# Nanobody design against a DUF3349 domain-containing protein

A loop phenylalanine, touched by all three CDRs of the starting nanobody, was the most distinctive residue of this site. The target was a DUF3349 domain-containing protein from a Gammaproteobacteria bacterium, or possibly one domain of it. All structures and outcomes here were computed, so they are plausible forecasts that no experiment has checked.

Target sequence: MSNTQNSELERRVDEVLFYIWDPFGFKGEPFARTEYRNYVEEVLNCLQDAKSANELTALLIDIVENRMGLVFSPEKSQTVGKLLFRHKKTIESET

Starting nanobody: DVQLVESGGGLVHPGGSLRLSCAASGRTSSIQALGWFRQAPGKDREFVAAITWRNGITYYADSVQGRFTISRDNDKNSVYLQMNSLKPEDTAVYYCAALVLTTDSGGGLTWAYWGRGTQVTVSS

The two are predicted to dock like this:
């Protein structure tokens, strides 16, 4: 994956985590825009090596339940994991 | 239903300190986190700090990182915001809010309950 493709994937990860995954409900709060930034790099690294959406889903569930200490739908984390993996595949298919 | 009552606001000189308190009552078993938001006149409300109920994990807006500390007392269903090194731009009404699980978002979380707010004024 090129540097331009990696930058675009990182941007999409940042947006998906804040606007779609959003376990803290921050999407209406402009000053909270960076609150998931610590997870963006970790999710990006997982996504670059992932062979399926399941690896993303497992990471997202671990972050919410064990790191944030929140009760959150595993199904929502699965939906987000699939979306992230689809973005990777879409970007990789662009030549 | 959750009721949230803030206290501890006031007038302070720049560089001073204040401690806000928020007491939660009612159906508090649904609370996943408590947090503080603020709104200055003519500006959008903004996130300040939050603490999760289960693990005590804290989150801070960049503008208050290192100056403000959120803490909790689960036995009293209360959170506290210690505000140090206060600046004129910290002047706002400060609101306590509760993050709860909602069925409307398919198992998501939302800031559904809000206090009436407490005024903090930082002025010479």
């Amino acid at each position: 994956m090129s540097n331009t493709q990696n930058s675009e994937l990182e941007r999409r990860v940042d947006e998906v985590l804040f606007y779609i995954w959003d376990p803290f409900g921050f999407k209406g709060e402009p000053f909270a825009r960076t609150e998931y930034r610590n997870y963006v790099e970790e999710v990006l690294n997982c996504l670059q090596d992932a062979k399926s959406a399941n690896e993303l889903t497992a990471l997202l569930i671990d972050i919410v339940e064990n790191r944030m200490g929140l009760v959150f739908s595993p199904e929502k984390s699965q939906t987000v994991g699939k979306l992230l993996f689809r973005h990777k595949k879409t970007i990789e298919s662009e030549t | 239903d959750v009721q949230l009552v803030e206290s501890g606001g006031g007038l302070v000189h720049p560089g001073g300190s204040l401690r806000l308190s928020c007491a939660a009552s009612g159906r508090t078993s649904s609370i996943q986190a408590l947090g503080w938001f603020r709104q200055a006149p003519g500006k959008d409300r903004e996130f300040v700090a939050a603490i999760t109920w289960r693990n005590g994990i804290t989150y801070y807006a960049d503008s208050v990182q290192g100056r403000f500390t959120i803490s909790r007392d689960n036995d009293k269903n209360s959170v506290y915001l210690q505000m140090n090194s206060l600046k004129p731009e910290d002047t706002a009404v400060y609101y306590c809010a509760a993050l709860v699980l909602t069925t409307d978002s398919g198992g998501g979380l939302t800031w559904a309950y809000w206090g009436r707010g407490t005024q903090v004024t930082v002025s010479s």

Numbering is sequential along each chain and follows no antibody scheme. The phenylalanine, target Phe24, was initially surrounded by binder Ala33, Thr52, Tyr59, Leu99 and Trp111. The CDRs also met the target stretch from Glu65 to Phe72, while the framework lay against the region from Phe26 to Glu35. Each variant was made from the best design so far, called the current lead, and compared with it.

## The rim around target Phe24

L99V, in CDR3, was predicted to be neutral. Binder Leu99 had rested against target Phe24, whereas the shorter valine only grazed the ring. Close packing from this position therefore seemed to contribute little, and the starting design remained the current lead.

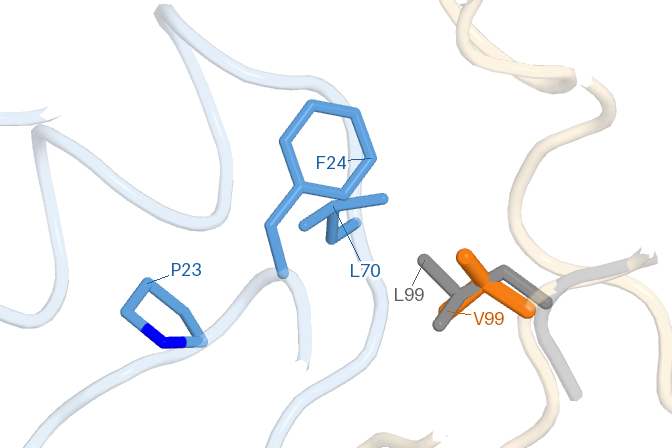
L99V beside target Pro23, Phe24 and Leu70, with the old side chain in gray, the new one in orange and target residues in blue. These views use one predicted model apiece and draw its polar contacts as dashes; the discussion ignores those that don't recur across predictions.

W111F, also in CDR3, was predicted to weaken binding and was dropped. Binder Trp111 had both packed against target Phe24 and hydrogen-bonded to its backbone. Phenylalanine is smaller and lacks the indole NH, which could explain the loss, but the variant gave no reliable structure in which to check this.

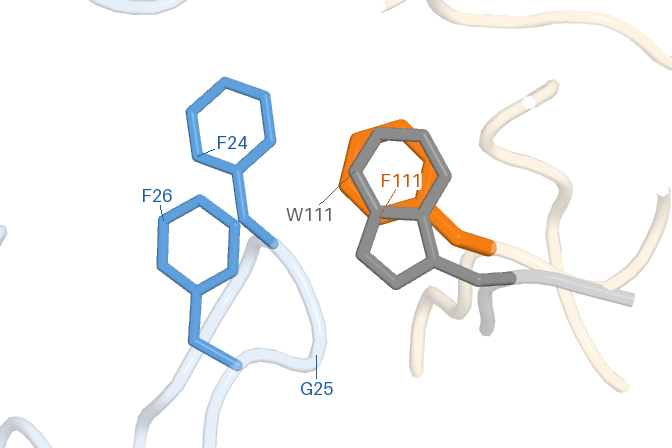
W111F with target Phe24, Gly25 and Phe26.

The combination A33I/Y59R/L99P left predicted binding about the same. In CDR1, Ile33 reached target Leu70 as well as Phe24. In CDR2, Arg59 stayed against Phe24 and added a salt bridge to target Glu35 and a hydrogen bond to its backbone, while binder Pro99 found no stable partner. The nanobody shifted, bringing its Leu109 onto target Pro23 and Phe24 but taking its Thr52 off Phe24 and its Arg54 and Asn55 off Gly69. Gains and losses may have cancelled, and none of the mutations was kept.

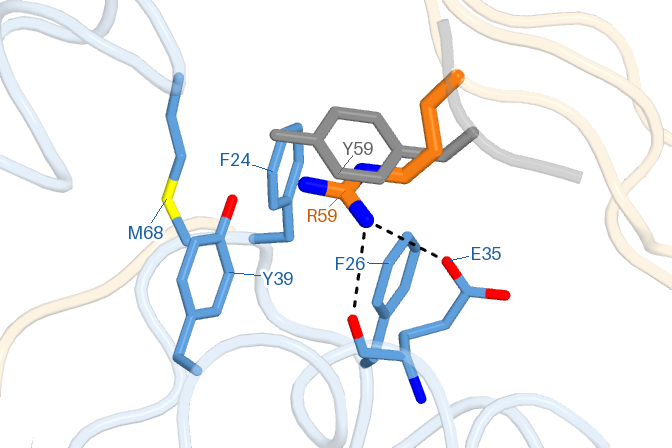
Y59R among target Phe24, Phe26, Glu35, Tyr39 and Met68.

## CDR2 and CDR3 along target Glu65 to Lys76

N55R was predicted to be neutral and was not adopted. Binder Asn55 had hydrogen-bonded to the backbone of target Asn66; the longer arginine bonded to that of Glu65 and still lay against Gly69. Its binder neighbour Arg54 lost those same contacts, so one arginine appeared simply to replace the other.

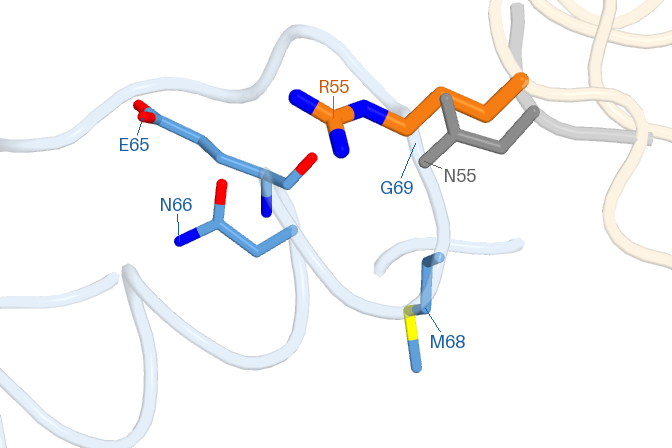
N55R near target Glu65, Asn66, Met68 and Gly69.

No real change in binding was predicted for A50L/R54M/G108I, and the current lead stood. Binder Leu50 packed against target Phe24 and Phe26, where alanine had hardly reached Phe24. Binder Met54, however, gave up the arginine's hydrogen bond to the target Glu65 backbone, and Ile108 in CDR3 only brushed target Lys76. Added nonpolar packing may have offset the lost bond, though the separate effects were not isolated.

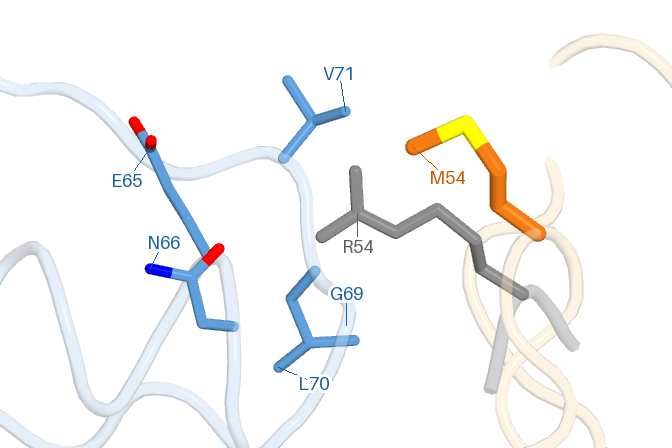
R54M with target Glu65, Asn66, Gly69, Leu70 and Val71.

A50P/G106T/L109Y was also neutral in the prediction and was set aside. Binder Pro50 met target Phe24, and binder Thr106 made only glancing contact with target Lys76. In CDR3, Leu109 had lain against target Leu70 and Phe72; tyrosine instead contacted Pro23 and Val71 and hydrogen-bonded to the Val71 backbone. Taken together, the mutations traded partners without evident gain.

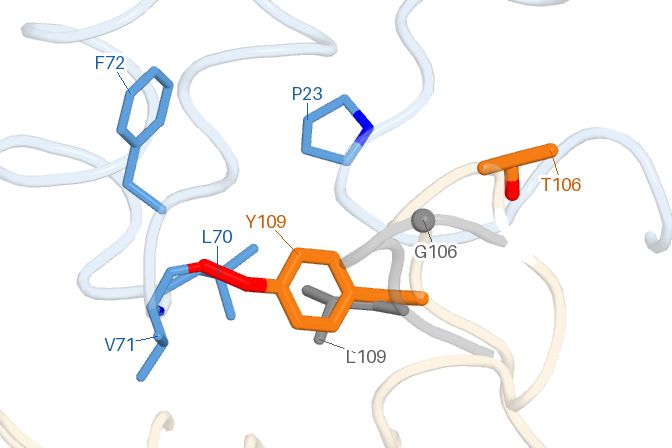
L109Y and G106T with target Pro23, Leu70, Val71 and Phe72.

T52D/I57F/G106L was predicted to be deleterious and was discarded. Binder Thr52 had touched target Phe24 and hydrogen-bonded to the Met68 backbone, while binder Ile57 and Gly106 had been marginal to the interface. A carboxylate is costly to bury beside an aromatic ring and backbone carbonyls, making Asp52 a reasonable suspect. The variant could not be placed confidently on the target, however, and either bulky substitution might have contributed.

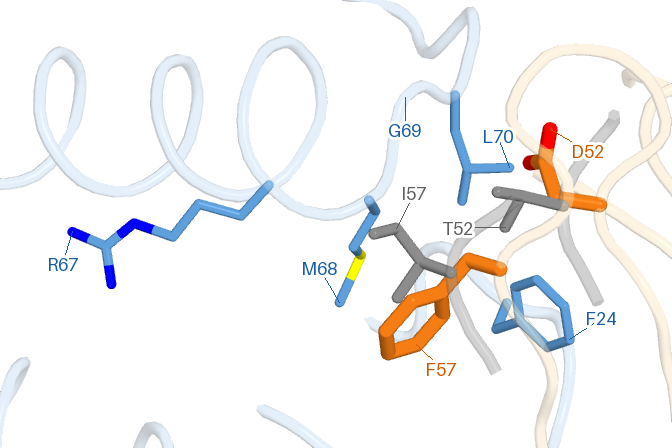
T52D and I57F near target Phe24, Arg67, Met68, Gly69 and Leu70.

## The surface around target Phe24, Phe26 and Met68

Y59I was predicted to strengthen binding, and this variant became the current lead. Isoleucine preserved the tyrosine's contact with target Phe24 and also packed against Glu35. Elsewhere, binder Ile57 settled onto target Met68 and framework Asp62 formed a salt bridge with target Arg37, although binder Ala33 and Trp111 no longer packed against Phe24. The compact, branched side chain may have let CDR2 and the adjoining framework sit more snugly.

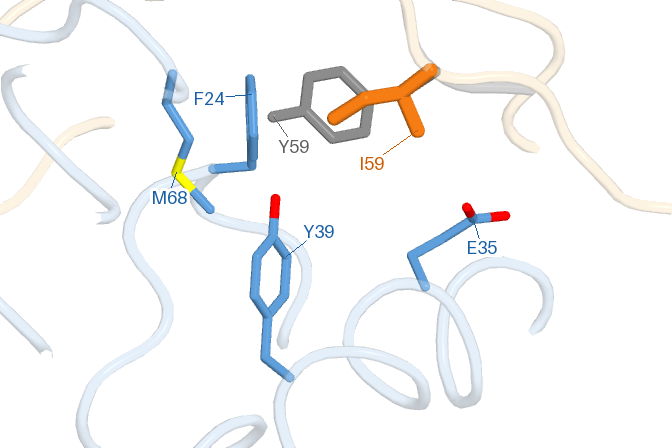
Y59I among target Phe24, Glu35, Tyr39 and Met68.

For W111L, the prediction was strongly deleterious. In the current lead, binder Trp111 hydrogen-bonded to the backbone of target Phe24 and leaned on Phe26; with leucine, no dependable binding arrangement emerged. Neither an aromatic nor an aliphatic replacement had sufficed, suggesting a need for the indole's hydrogen-bond donor, its breadth, or both. Tryptophan stayed.

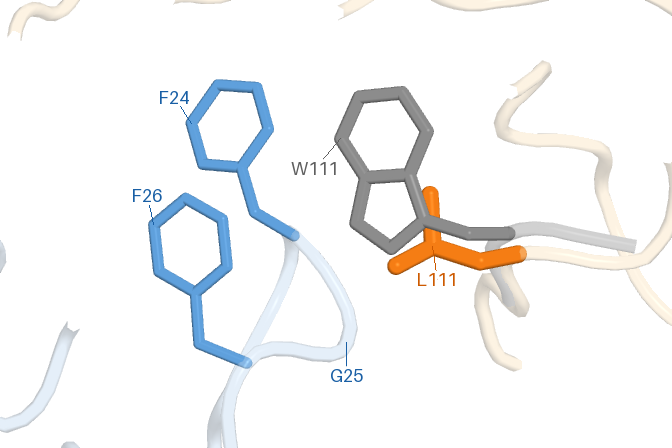
W111L beside target Phe24, Gly25 and Phe26.

R54F was predicted to weaken binding, so arginine was retained. Binder Arg54 had bonded to the backbone of target Glu65 and lain against Gly69. Phenylalanine made no lasting contact, and the salt bridge from binder Asp62 to target Arg37 also disappeared. Earlier variants had lost the Arg54 bond without a net penalty, so a rigid ring poorly suited to this polar edge may have mattered as well.

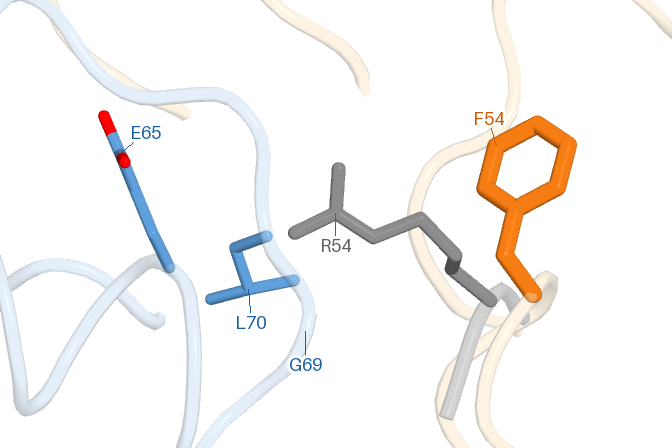
R54F with target Glu65, Gly69 and Leu70.

T52P was predicted to be beneficial and joined Y59I in the current lead. Threonine had packed against target Phe24, Met68 and Leu70 and bonded to the Met68 backbone, whereas proline only skimmed Met68 and Gly69. Binder Arg54 and Asn55 lost their hydrogen bonds too. In return, binder Ile57 made a backbone-to-backbone hydrogen bond with target Arg67, and binder Ile59 reached target Phe26. Proline may have favored a useful CDR2 shape, but the contacts alone did not explain the gain.

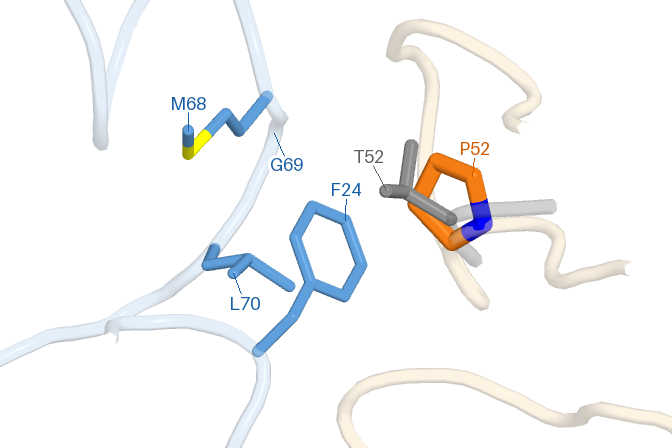
T52P near target Phe24, Met68, Gly69 and Leu70.

I59Q was predicted to weaken binding greatly and was not kept. Glutamine still touched target Phe24 but lost Phe26, and binder Ile57 came away from target Met68. A new contact between framework Asp44 and target Pro30 evidently did not compensate. A flexible amide probably fitted the two rings less well than isoleucine did, and it could not form the salt bridge seen earlier with arginine.

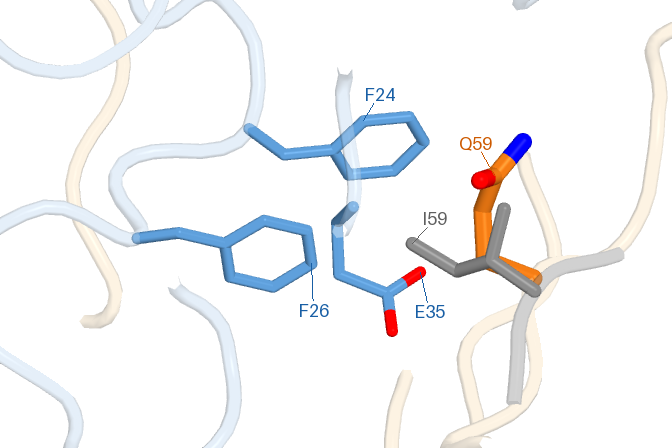
I59Q beside target Phe24, Phe26 and Glu35.

## The target loop from Gly69 to Ser73 and its flanks

Stronger binding was predicted for P52V/L101P/G108L, and all three mutations were carried forward. Binder Val52 packed against target Phe24, Gly69 and Leu70, a nonpolar surface that proline had largely left alone. In CDR3, Leu108 lay against target Phe72 and Lys76, which glycine had scarcely reached, while Pro101 had no steady partner. Binder Arg54 gained hydrogen bonds to the backbone of target Glu65 and Gly69, and the binder Gly106 backbone bonded to target Ser73, though binder Ile57 lost its hold on target Arg67 and Met68. Fuller packing at positions 52 and 108 was a plausible cause, but no single mutation could be credited.

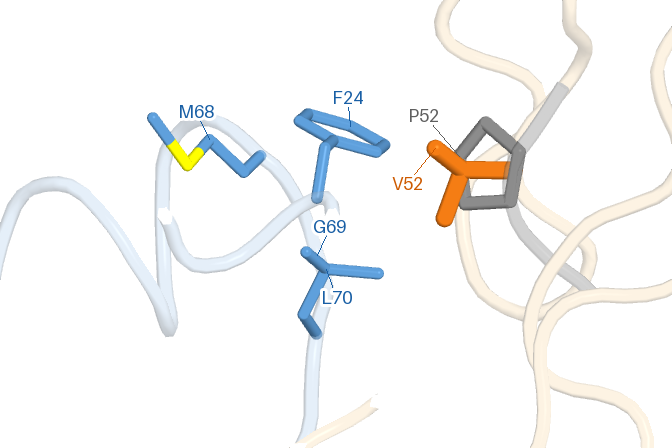
P52V among target Phe24, Met68, Gly69 and Leu70.

W53L/I57N/A112L was predicted to be beneficial and became the current lead. Where binder Ile57 had only grazed target Arg67, asparagine packed against Met68 and hydrogen-bonded to its backbone, a role well suited to a small amide. Binder Asn55 also gained a bond to the target Arg67 backbone. Binder positions 53 and 112 had no stable target contact before or after, though indirect effects could not be excluded. The gain came despite the loss of the framework salt bridges to target Glu29 and Arg37.

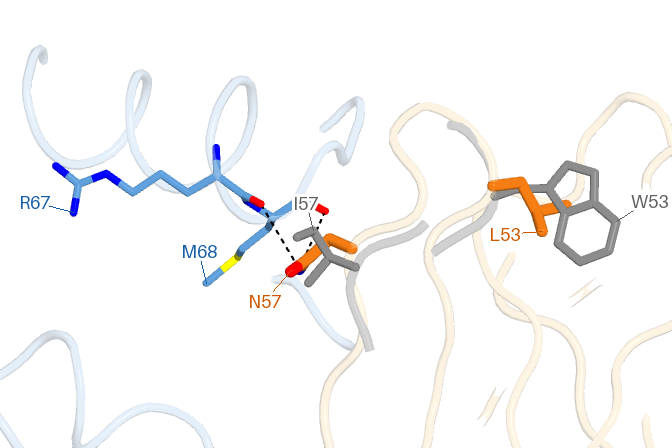
I57N and W53L with target Arg67 and Met68.

L109Y, now made alone, was predicted to be strongly deleterious and was rejected. Tyrosine kept the leucine's contact with target Leu70 but left Phe72 for Val71, packing against it and bonding to its backbone. Binder Gln32 lost exactly those interactions with Val71, so the tyrosine seemed to displace an existing partner. The same mutation had been part of a neutral combination earlier, where its companions or the different lead may have masked the cost.

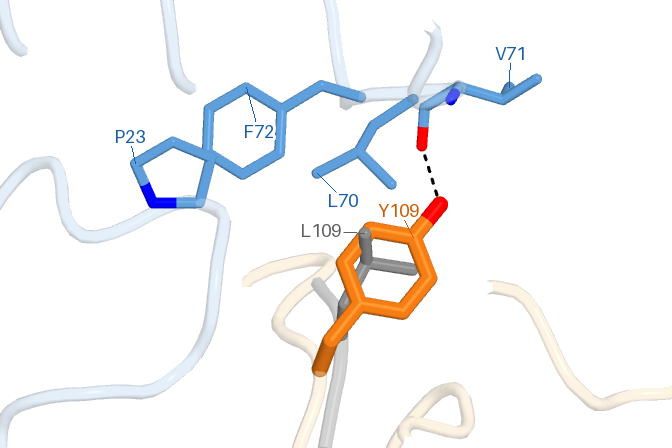
L109Y beside target Pro23, Leu70, Val71 and Phe72.

A large loss of binding was predicted for Q32L/R54N/W111Q, leaving the current lead in place. Each original side chain had hydrogen-bonded to the target backbone: Gln32 to Val71, Arg54 to Glu65 and Gly69, and Trp111 to Phe24. The variant yielded no trustworthy complex. Removing the tryptophan might have been enough, given its earlier replacements, but leucine's lack of a polar group and asparagine's shorter reach could have added to the damage.

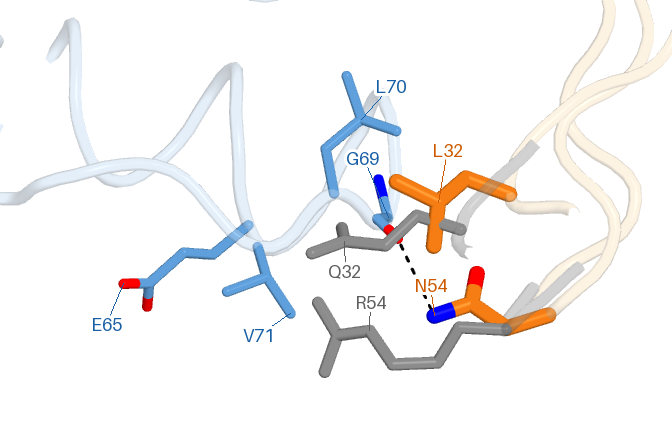
R54N and Q32L with target Glu65, Gly69, Leu70 and Val71.

N57P/I59P/L109D was predicted to weaken binding sharply and was not carried forward. Binder Pro57 packed against target Arg67 and Met68 without the asparagine's hydrogen bond, and binder Pro59 touched target Glu35 in place of Phe24 and Phe26. Binder Asp109 made only faint contacts where leucine had covered target Leu70 and Phe72. Hydrogen bonds to target Thr34, Arg67 and Ser73 also vanished, although framework contacts with Glu29 returned. Both the backbone constraints of proline and a charge beside a nonpolar patch were plausible causes.

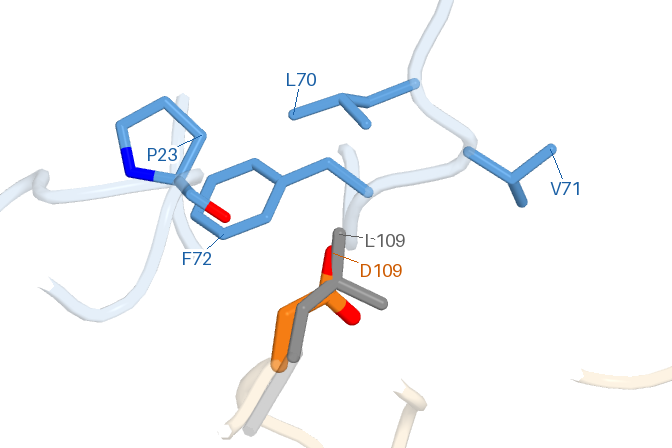
L109D near target Pro23, Leu70, Val71 and Phe72.

## The whole interface

The best design overall was the lead established by W53L/I57N/A112L. It differed from the start by T52V/W53L/I57N/Y59I/L101P/G108L/A112L and was predicted to bind far better, with a confidently modelled interface.

Final nanobody: DVQLVESGGGLVHPGGSLRLSCAASGRTSSIQALGWFRQAPGKDREFVAAIVLRNGNTIYADSVQGRFTISRDNDKNSVYLQMNSLKPEDTAVYYCAALVPTTDSGGLLTWLYWGRGTQVTVSS

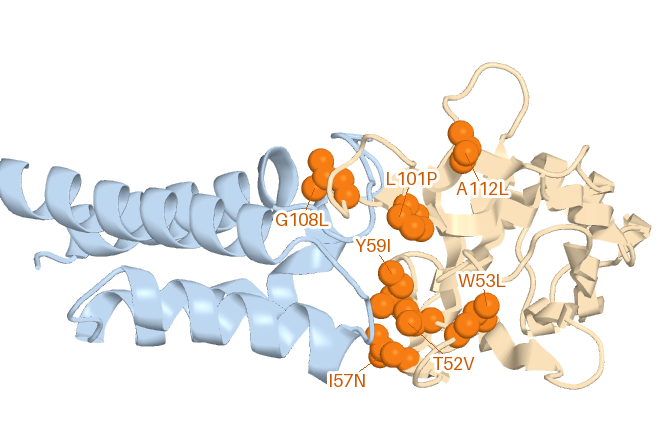
The final complex, with the target in pale blue, the binder in pale orange and side chains that differ from the start as orange spheres.

The predictions favored aliphatic side chains on the target's nonpolar patches. Binder Ile59 covered target Phe24 and Phe26, binder Val52 sat among target Phe24, Met68, Gly69 and Leu70, and binder Leu108 and Leu109 shared target Phe72. Single mutations supported Ile59 and Leu109, whereas Val52 and Leu108 arrived together. Binder position 99 tolerated a smaller residue.

They also favored side chains able to hydrogen-bond to the target's backbone. Binder Trp111 at target Phe24 was the clearest case, accompanied by binder Gln32 at target Val71 and by Arg54, Asn55 and Asn57 of CDR2 along target Glu65 to Gly69. Framework Glu46, Phe47 and Asp62 contacted the adjoining surface, but the framework salt bridges appeared dispensable.

The predictions argued against replacing binder Trp111, and against phenylalanine at position 54, glutamine at 59 or, in the final design, tyrosine at 109. Aspartate at 52 or 109 and proline at 57 or 59 appeared only in deleterious combinations, so the case for avoiding each was less certain.